# Side-chain swaps in a minibinder against thioredoxin peroxidase

The target is thioredoxin peroxidase from Lactobacillaceae.

Target sequence: MEGMIAVRITRHEQPTTTNGEPTEIESSFPEFELKGTQGETVKNSDISGKYTLISVVPDINTRVCSLSTKKFNEDVDSFPNINFLTISTNTIEQQQDWCAAEGVTKMKLLSDAEGSLGKSIGIFVEDGRVDARSIWILNPDGEVAYRELIIEQSNEPNYQAALDFLNKNK

Starting binder sequence: RTLKETAETKDGSYVSYYIAENVDGRESAYFEFRDKKGNIFAEFEDFSEDAEKDAEEAFKLFQ

This is the structural model for those sequences.
Amino acid sequence: MEGMIAVRITRHEQPTTTNGEPTEIESSFPEFELKGTQGETVKNSDISGKYTLISVVPDINTRVCSLSTKKFNEDVDSFPNINFLTISTNTIEQQQDWCAAEGVTKMKLLSDAEGSLGKSIGIFVEDGRVDARSIWILNPDGEVAYRELIIEQSNEPNYQAALDFLNKNK
Amino acid sequence: RTLKETAETKDGSYVSYYIAENVDGRESAYFEFRDKKGNIFAEFEDFSEDAEKDAEEAFKLFQ
Repeated sequence: MEGMIAVRITRHEQPTTTNGEPTEIESSFPEFELKGTQGETVKNSDISGKYTLISVVPDINTRVCSLSTKKFNEDVDSFPNINFLTISTNTIEQQQDWCAAEGVTKMKLLSDAEGSLGKSIGIFVEDGRVDARSIWILNPDGEVAYRELIIEQSNEPNYQAALDFLNKNK
Repeated sequence: RTLKETAETKDGSYVSYYIAENVDGRESAYFEFRDKKGNIFAEFEDFSEDAEKDAEEAFKLFQ
């Protein structure tokens, strides 16, 4: 039985690969501890007990990453019992600057500047040193209940699919 | 994973869905999107108590 190969993704149709196999559906999301833009630390115990949507974006300053974060930011108030997080490979300072410039206040941004989260869930791309665009929904027990891998990285996530899942399972 | 159906989306892409039963008896669904050239550009997975019914409904919405 052959193990799965690191996921092949594309950026503008140019192929690259993740560092390993992305965390599988139903498995526990690996432990993380990341800093947010207001100086807080967020880890698994801070989100357990509720569904959590995690929007992973490679660089918050690019068009698609910016649009997806703003889109989910609009939806936060509709799901008061759901944690909404954006995780990007940007530094805290870069995220703070982006939030100030774009007026985003509802999504909680967490920095994976060192790539530790991306590597642990198998979506870190060494070429460019960024986390690959993906959407993860964790159930209250911390299991991966929903996963979208955006293979062509220039594409937006399917926002409605993620929201439909949350509406069905909130 | 067992392939259930493939359809063309409104945008001219293709979506296929698959059902798998996990070791604990829960079912999961896998959706694969391909462009007109046949290249995969997105993958989705989720699980539910009645995965085949839920996947069939989601499959219709993806079209």

All structures and outcomes described here come from computation, and none has been measured in an experiment.

## Lys37Asn and Asp46Phe

The first variant changes binder Lys37, a loop residue that grazes target Glu13, and Asp46, which lies on the binder's fourth strand against target Tyr146 and Phe165. The predicted consequence of the two swaps is strengthened binding.

Asn37 makes no lasting contact, while Phe46 meets the same two target rings. A phenyl group probably suits these aromatic neighbours better than a carboxylate, which is costly to take out of water, although neither swap is tested alone. Both are carried into the running best.

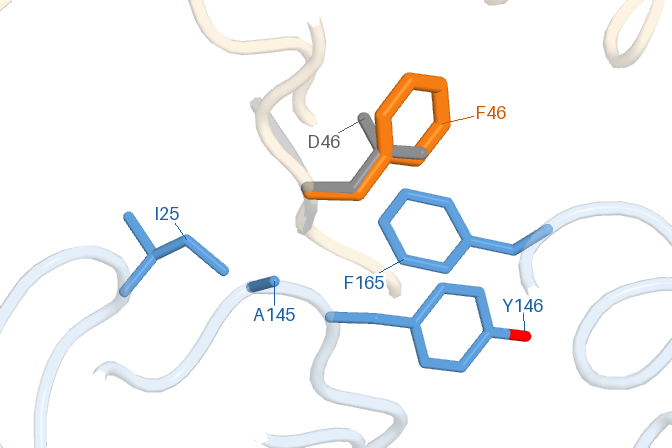
Asp46Phe beside target Tyr146 and Phe165, with the old side chain in gray, the new one in orange and target residues in blue. These views use one predicted model apiece and draw its polar contacts as dashes; the text goes by what most predictions agree on, which may be fewer bonds.

## Phe44Ile

On the same strand, binder Phe44 rests against target Tyr146, Glu148 and Asn158. Following Phe44Ile, predicted affinity increases greatly over the running best.

Ile44 keeps Tyr146 and Glu148, and binder Phe62 now reaches Asn158. The smaller, branched side chain favors strand geometry and may let the surfaces settle together where a rigid ring fits poorly. The swap is kept.

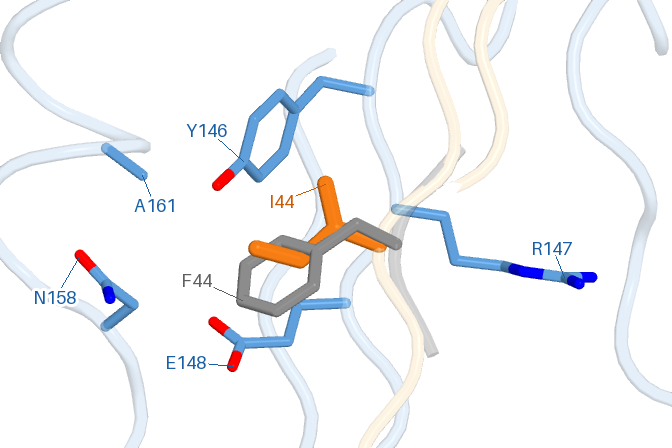
Phe44Ile among target Tyr146, Glu148 and Asn158.

## Ala42Ser and Glu43Pro

Binder Ala42 lightly brushes the target strand from Glu148 to Ile151, and binder Glu43 shares a backbone hydrogen bond with target Leu149. In the double mutant, computed binding is sharply diminished.

Ser42 hydrogen-bonds to Glu148, and Pro43 lies against Leu149 and Ile151 while retaining a backbone bond to Leu149. However, the backbone bond between binder Phe41 and target Glu152 disappears. Proline, with its constrained ring and no amide hydrogen, plausibly distorts the strand pairing. Neither swap is kept.

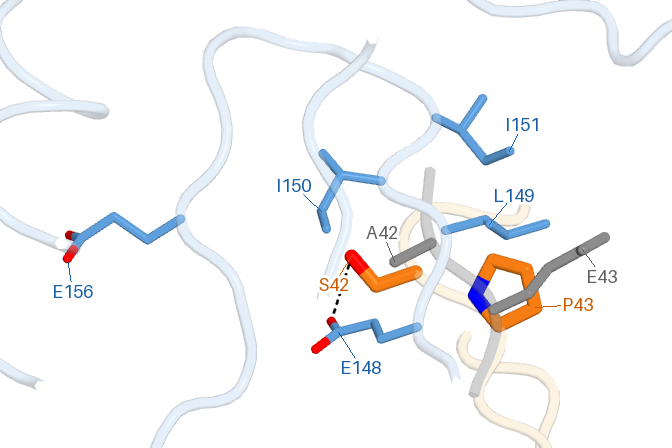
Glu43Pro and Ala42Ser along target Glu148, Leu149, Ile150 and Ile151.

## Asp24Lys

Binder Asp24 sits in a loop, its negative charge close to that of target Glu26. Evaluated with Asp24Lys, the binder is predicted to bind more strongly than the running best.

Lys24 leans on Glu26 and forms a salt bridge with target Glu143, while binder Val23 gains contact with target Glu24 and Glu26. Turning repulsion into attraction at this acidic patch is the likely benefit. Lys24 joins the running best.

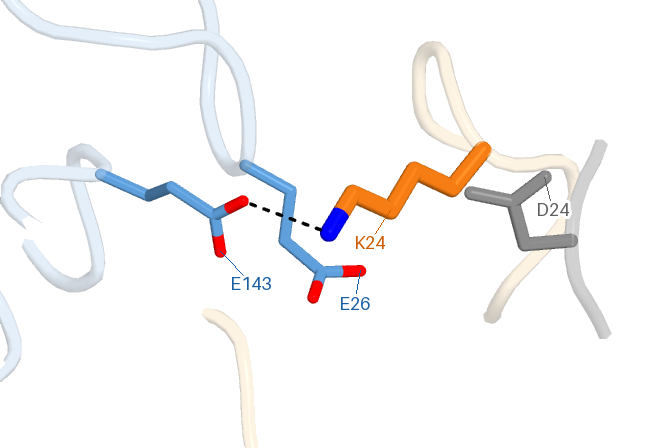
Asp24Lys near target Glu26 and Glu143.

## Glu43Met

Besides its backbone bond to target Leu149, binder Glu43 touches target Ile151. Relative to the running best, Glu43Met makes an equivalent binder in the prediction.

Met43 keeps both interactions and adds packing against Leu149. The backbone seems to matter more here than the side chain, and Glu43 stays.

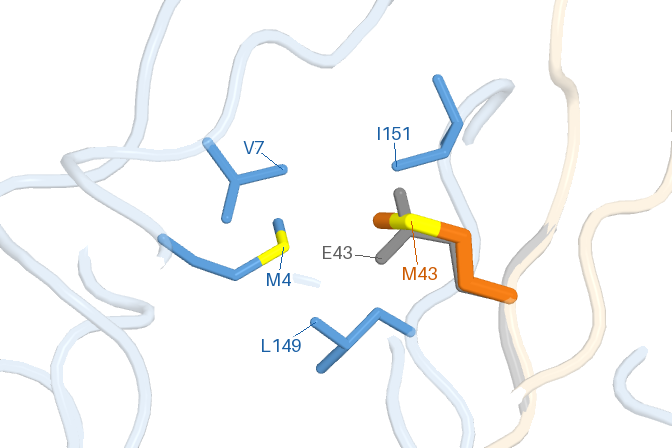
Glu43Met with target Met4, Val7, Leu149 and Ile151.

## Phe41Tyr

Binder Phe41 pairs through its backbone with target Ile151 and Glu152. If the binder undergoes Phe41Tyr, the complex is expected to form about as readily.

Tyr41 makes the same bonds, and its hydroxyl finds no steady partner, which may explain the indifference. The swap is not carried forward.

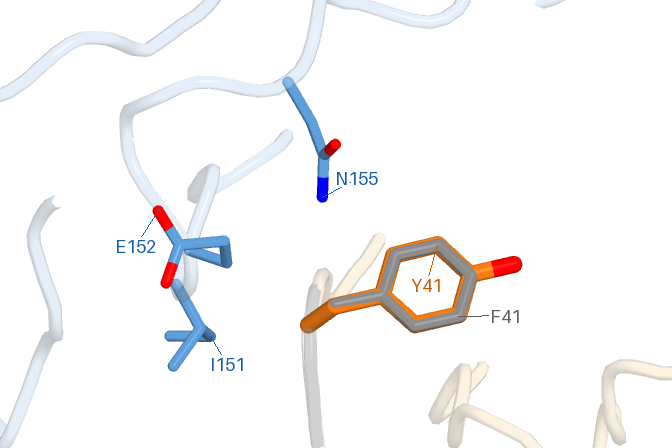
Phe41Tyr beside target Ile151, Glu152 and Asn155.

## Ile40Leu and Phe41Glu

This variant changes binder Ile40, a loop residue resting on target Ile151, together with the backbone-paired Phe41. The computed consequence is preserved binding.

Leu40 still touches Ile151, although binder Glu43 no longer does. Glu41 retains the backbone bonds and adds a hydrogen bond to target Asn155. Since aromatic and acidic residues both serve, position 41 probably contributes mainly through its backbone. The running best is unchanged.

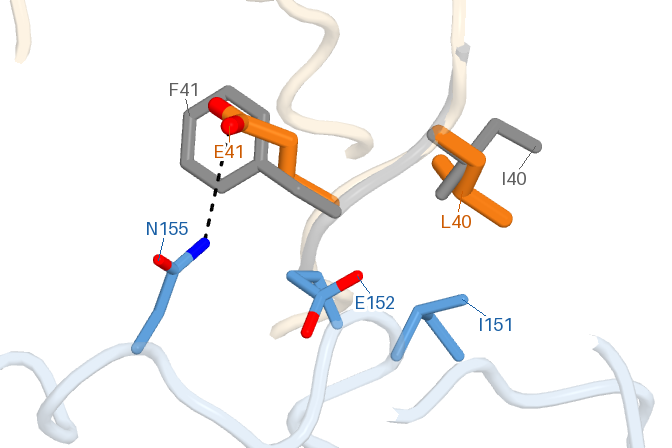
Phe41Glu and Ile40Leu with target Ile151, Glu152 and Asn155.

## Ala42Ser

Binder Ala42, in marginal contact with target Glu148, Leu149 and Ile151, is now changed alone. Following Ala42Ser, predicted affinity is maintained.

Ser42 hydrogen-bonds to Glu148 and the backbone of Leu149, perhaps only replacing bonds otherwise made to water. This neutral result points to proline as the main cause of the loss with Ala42Ser and Glu43Pro together. Ala42 stays.

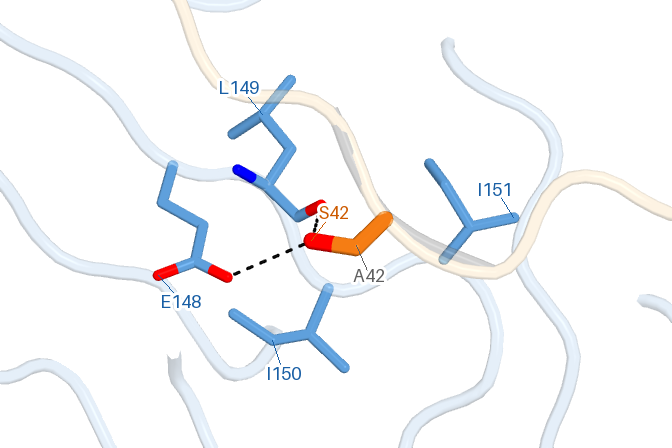
Ala42Ser facing target Glu148, Leu149, Ile150 and Ile151.

## Ile44Asp

Binder Ile44, seated against target Tyr146 and Glu148, becomes aspartate. In this mutant, modelled binding is severely diminished.

The prediction cannot place the binder reliably, so no new contacts can be described. A short carboxylate would presumably give up nonpolar packing on Tyr146 and repel Glu148. Ile44 is retained.

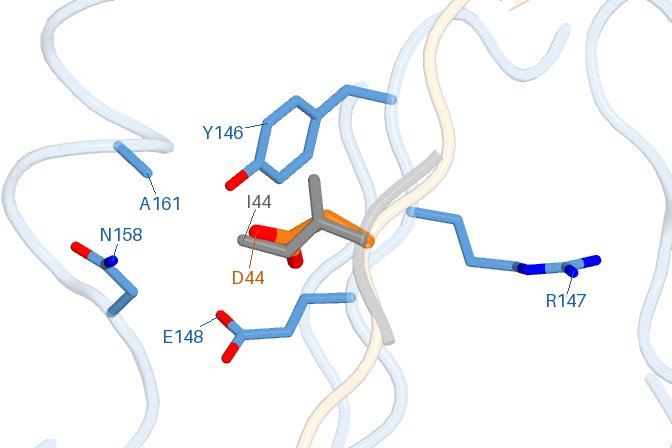
Ile44Asp, overlaid on the earlier design's pose, near target Tyr146 and Glu148.

## Lys24Asp and Ala42Ser

Binder Lys24, which touches target Glu26 and pairs with target Glu143, returns to aspartate, while the loosely engaged Ala42 becomes serine. On evaluation, this binder is predicted to bind more weakly than the running best.

Ser42 repeats its hydrogen bonds, but Asp24 has no stable partner, and binder Val23 loses target Glu24 and Glu26. Because Ala42Ser alone is neutral, the loss most likely comes from replacing the lysine at the acidic patch. Both swaps are set aside.

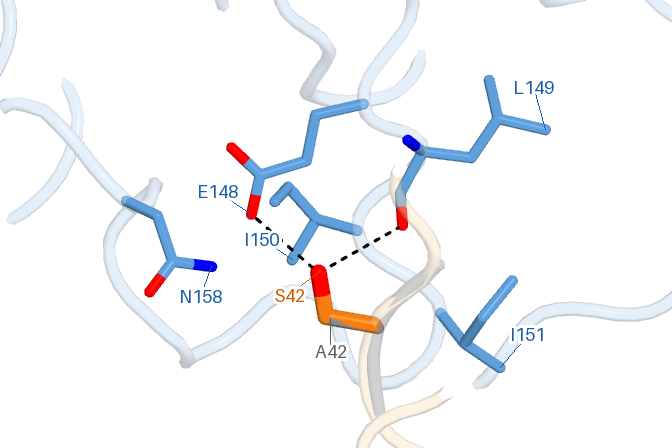
Ala42Ser with target Glu148, Leu149 and Asn158.

## Ile44Arg

Arginine replaces binder Ile44 at its contact with target Tyr146 and Glu148. Relative to the running best, the swap yields a binder predicted to be equivalent.

Arg44 keeps both contacts, extends to target Asn158 and Ala161, and forms a salt bridge with Glu148. Its flexible hydrocarbon stem may stand in for isoleucine, suggesting that phenylalanine's drawback is shape more than size. Ile44 stays.

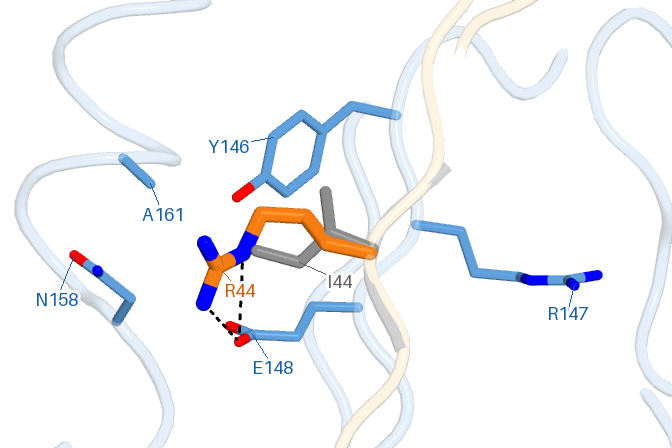
Ile44Arg among target Tyr146, Glu148, Asn158 and Ala161.

## Phe62Ala

Phe62, on the binder's helix, touches target Ala161. If it is trimmed to alanine, the complex is expected to form as readily as before.

Ala62 has no persistent contact with the target, so the ring's contribution appears dispensable. The swap is not adopted.

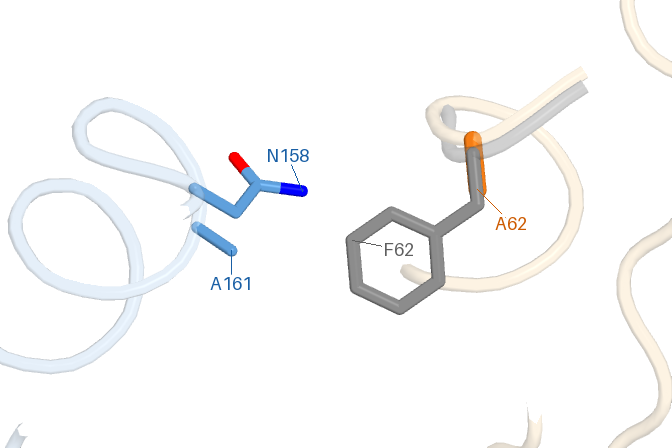
Phe62Ala opposite target Asn158 and Ala161.

## Ala42Trp

Tryptophan replaces binder Ala42, which only skims target Glu148, Leu149 and Ile151. The modelled consequence is preserved binding.

Trp42 spreads over target Glu148, Ile150, Pro157 and Asn158 and hydrogen-bonds to the backbone of target Glu156. There is evidently room for it, but the contacts do not explain why it brings no gain. Ala42 remains.

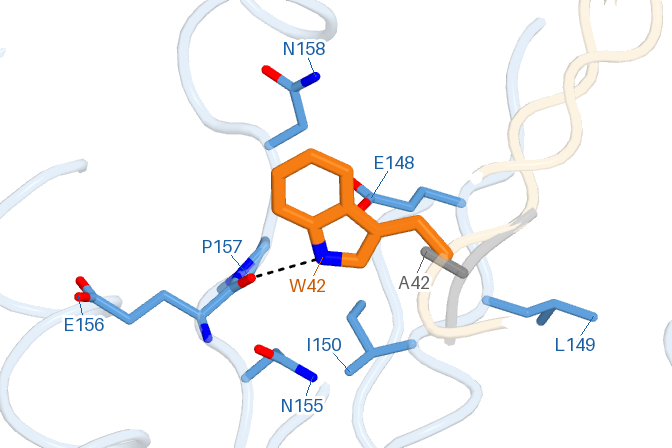
Ala42Trp with target Glu148, Ile150, Glu156, Pro157 and Asn158.

## Ala42Val

The same lightly engaged binder alanine becomes valine. With the running best as reference, computed affinity is maintained.

Val42 nestles against target Glu148 and Ile150. With alanine, serine, tryptophan and valine all comparable, this position seems permissive. The swap is left out.

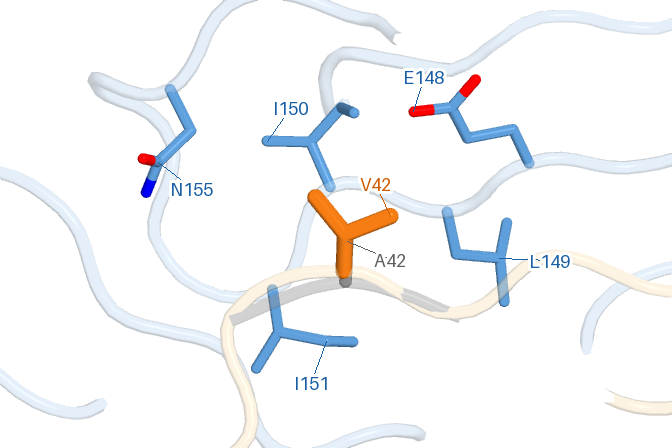
Ala42Val beside target Glu148 and Ile150.

## Asp54Glu and Leu61His

In the binder's helix, Asp54 forms a salt bridge with target Lys168, and Leu61 just reaches target Asp164. In the mutant carrying both swaps, predicted binding is preserved.

Glu54 only grazes Lys168, and His61 makes no regular contact. The lost bridge may be worth little, as is common for charges exposed to water. Neither swap is kept.

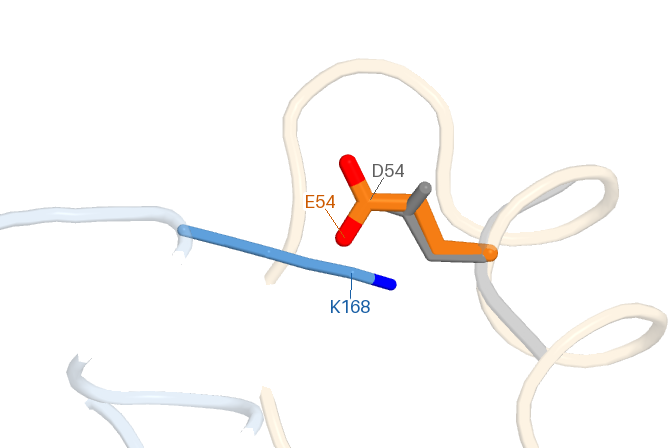
Asp54Glu near target Lys168.

## Asn22His and Phe46Ile

Asn22, on the binder's second strand, touches and hydrogen-bonds to target Glu26, while binder Phe46 lies against target Tyr146 and Phe165. Evaluated with both swaps, the binder is predicted to bind far more weakly than the running best.

His22 keeps the hydrogen bond but loses the packing, and binder Val23 parts from target Glu24 and Glu26. Ile46 still touches both target rings, though perhaps less fully than phenylalanine. A disturbed loop, poorer aromatic packing or both could be responsible. The variant is dropped.

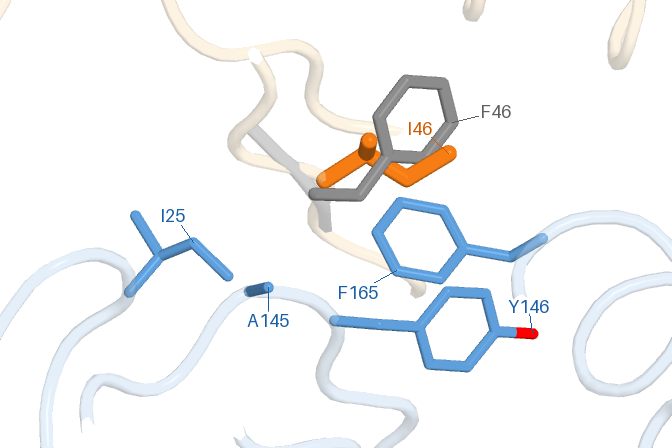
Phe46Ile with target Ile25, Ala145, Tyr146 and Phe165.

## Arg26Glu

Arg26, on the binder's third strand, forms a salt bridge with the target's Glu26. Relative to the running best, Arg26Glu makes a poorer binder in the prediction.

The new glutamate sits near the target's glutamate, so repulsion probably replaces attraction, echoing the preference at binder position 24. Arg26 stays.

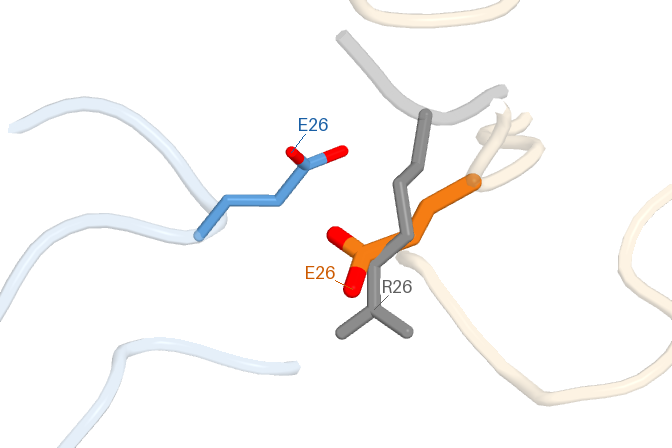
Binder Arg26Glu facing target Glu26.

## Arg26His

Histidine now replaces binder Arg26 opposite its salt-bridge partner, target Glu26. If the binder undergoes this swap, the complex is expected to form as readily.

His26 touches the glutamate and hydrogen-bonds to it. A full positive charge therefore seems unnecessary when a compatible polar group takes its place. The running best is unchanged.

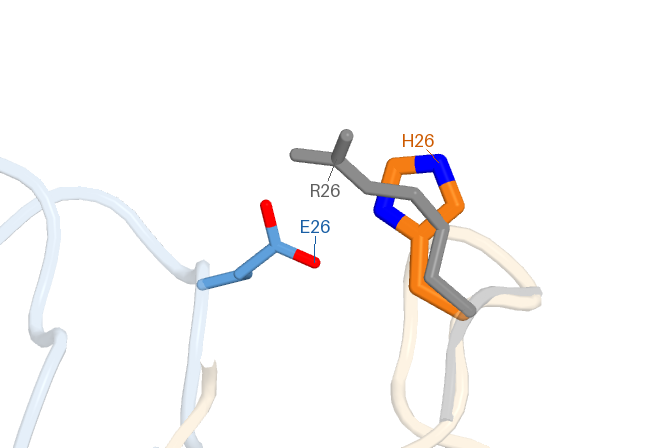
Binder Arg26His facing target Glu26.

## Glu45Gln

Binder Glu45 rests on target Ile25 and holds target Arg147 through both a backbone hydrogen bond and a salt bridge. The predicted consequence of Glu45Gln is preserved binding.

Gln45 keeps the packing and backbone bond, and its side chain hydrogen-bonds to Arg147. Binder Glu43 takes up a salt bridge with that arginine, which may compensate. The swap is not carried forward.

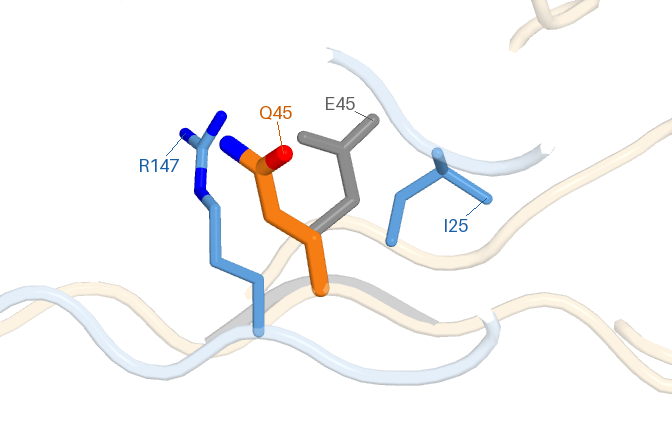
Glu45Gln with target Ile25 and Arg147.

## The resulting design and what the target favors

The best design overall carries Asp24Lys, Lys37Asn, Phe44Ile and Asp46Phe. It is predicted to bind far better than the start, and its interface is modelled with confidence.

Final binder sequence: RTLKETAETKDGSYVSYYIAENVKGRESAYFEFRDKNGNIFAEIEFFSEDAEKDAEEAFKLFQ

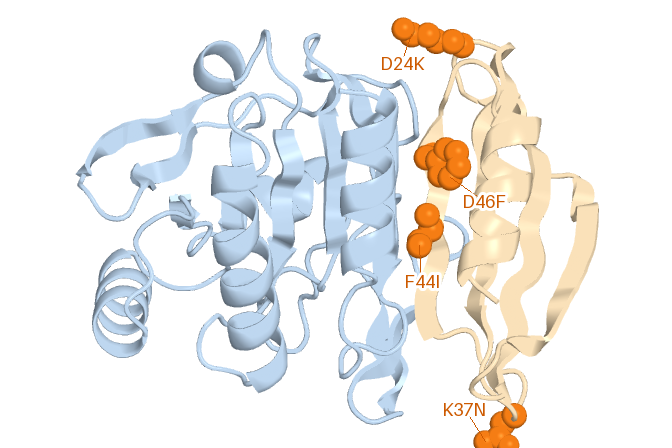
The whole final complex, with the target in pale blue, the binder in pale orange and side chains that differ from the start as orange spheres.

The predictions favor a binder whose fourth strand pairs with the target between Ala145 and Glu152, through backbone hydrogen bonds from binder positions 41, 43, 45 and 47. Side chains at 41, 42, 43 and 45 can vary, but proline at 43 is best avoided.

Side-chain choice matters most clearly at binder position 44, against target Tyr146 and Glu148. Isoleucine or arginine is favored there, whereas phenylalanine and aspartate are predicted to bind much more weakly. At binder position 46, phenylalanine appears to suit target Tyr146 and Phe165, though that evidence comes only from paired swaps.

At the acidic patch formed by target Glu26 and Glu143, the predictions favor lysine at binder position 24 and arginine or histidine at 26, and they disfavor an acidic residue at either. The helix contacts tested at binder positions 54, 61 and 62 appear to matter little, and extra contacts at 42 or 43 bring no predicted gain in affinity.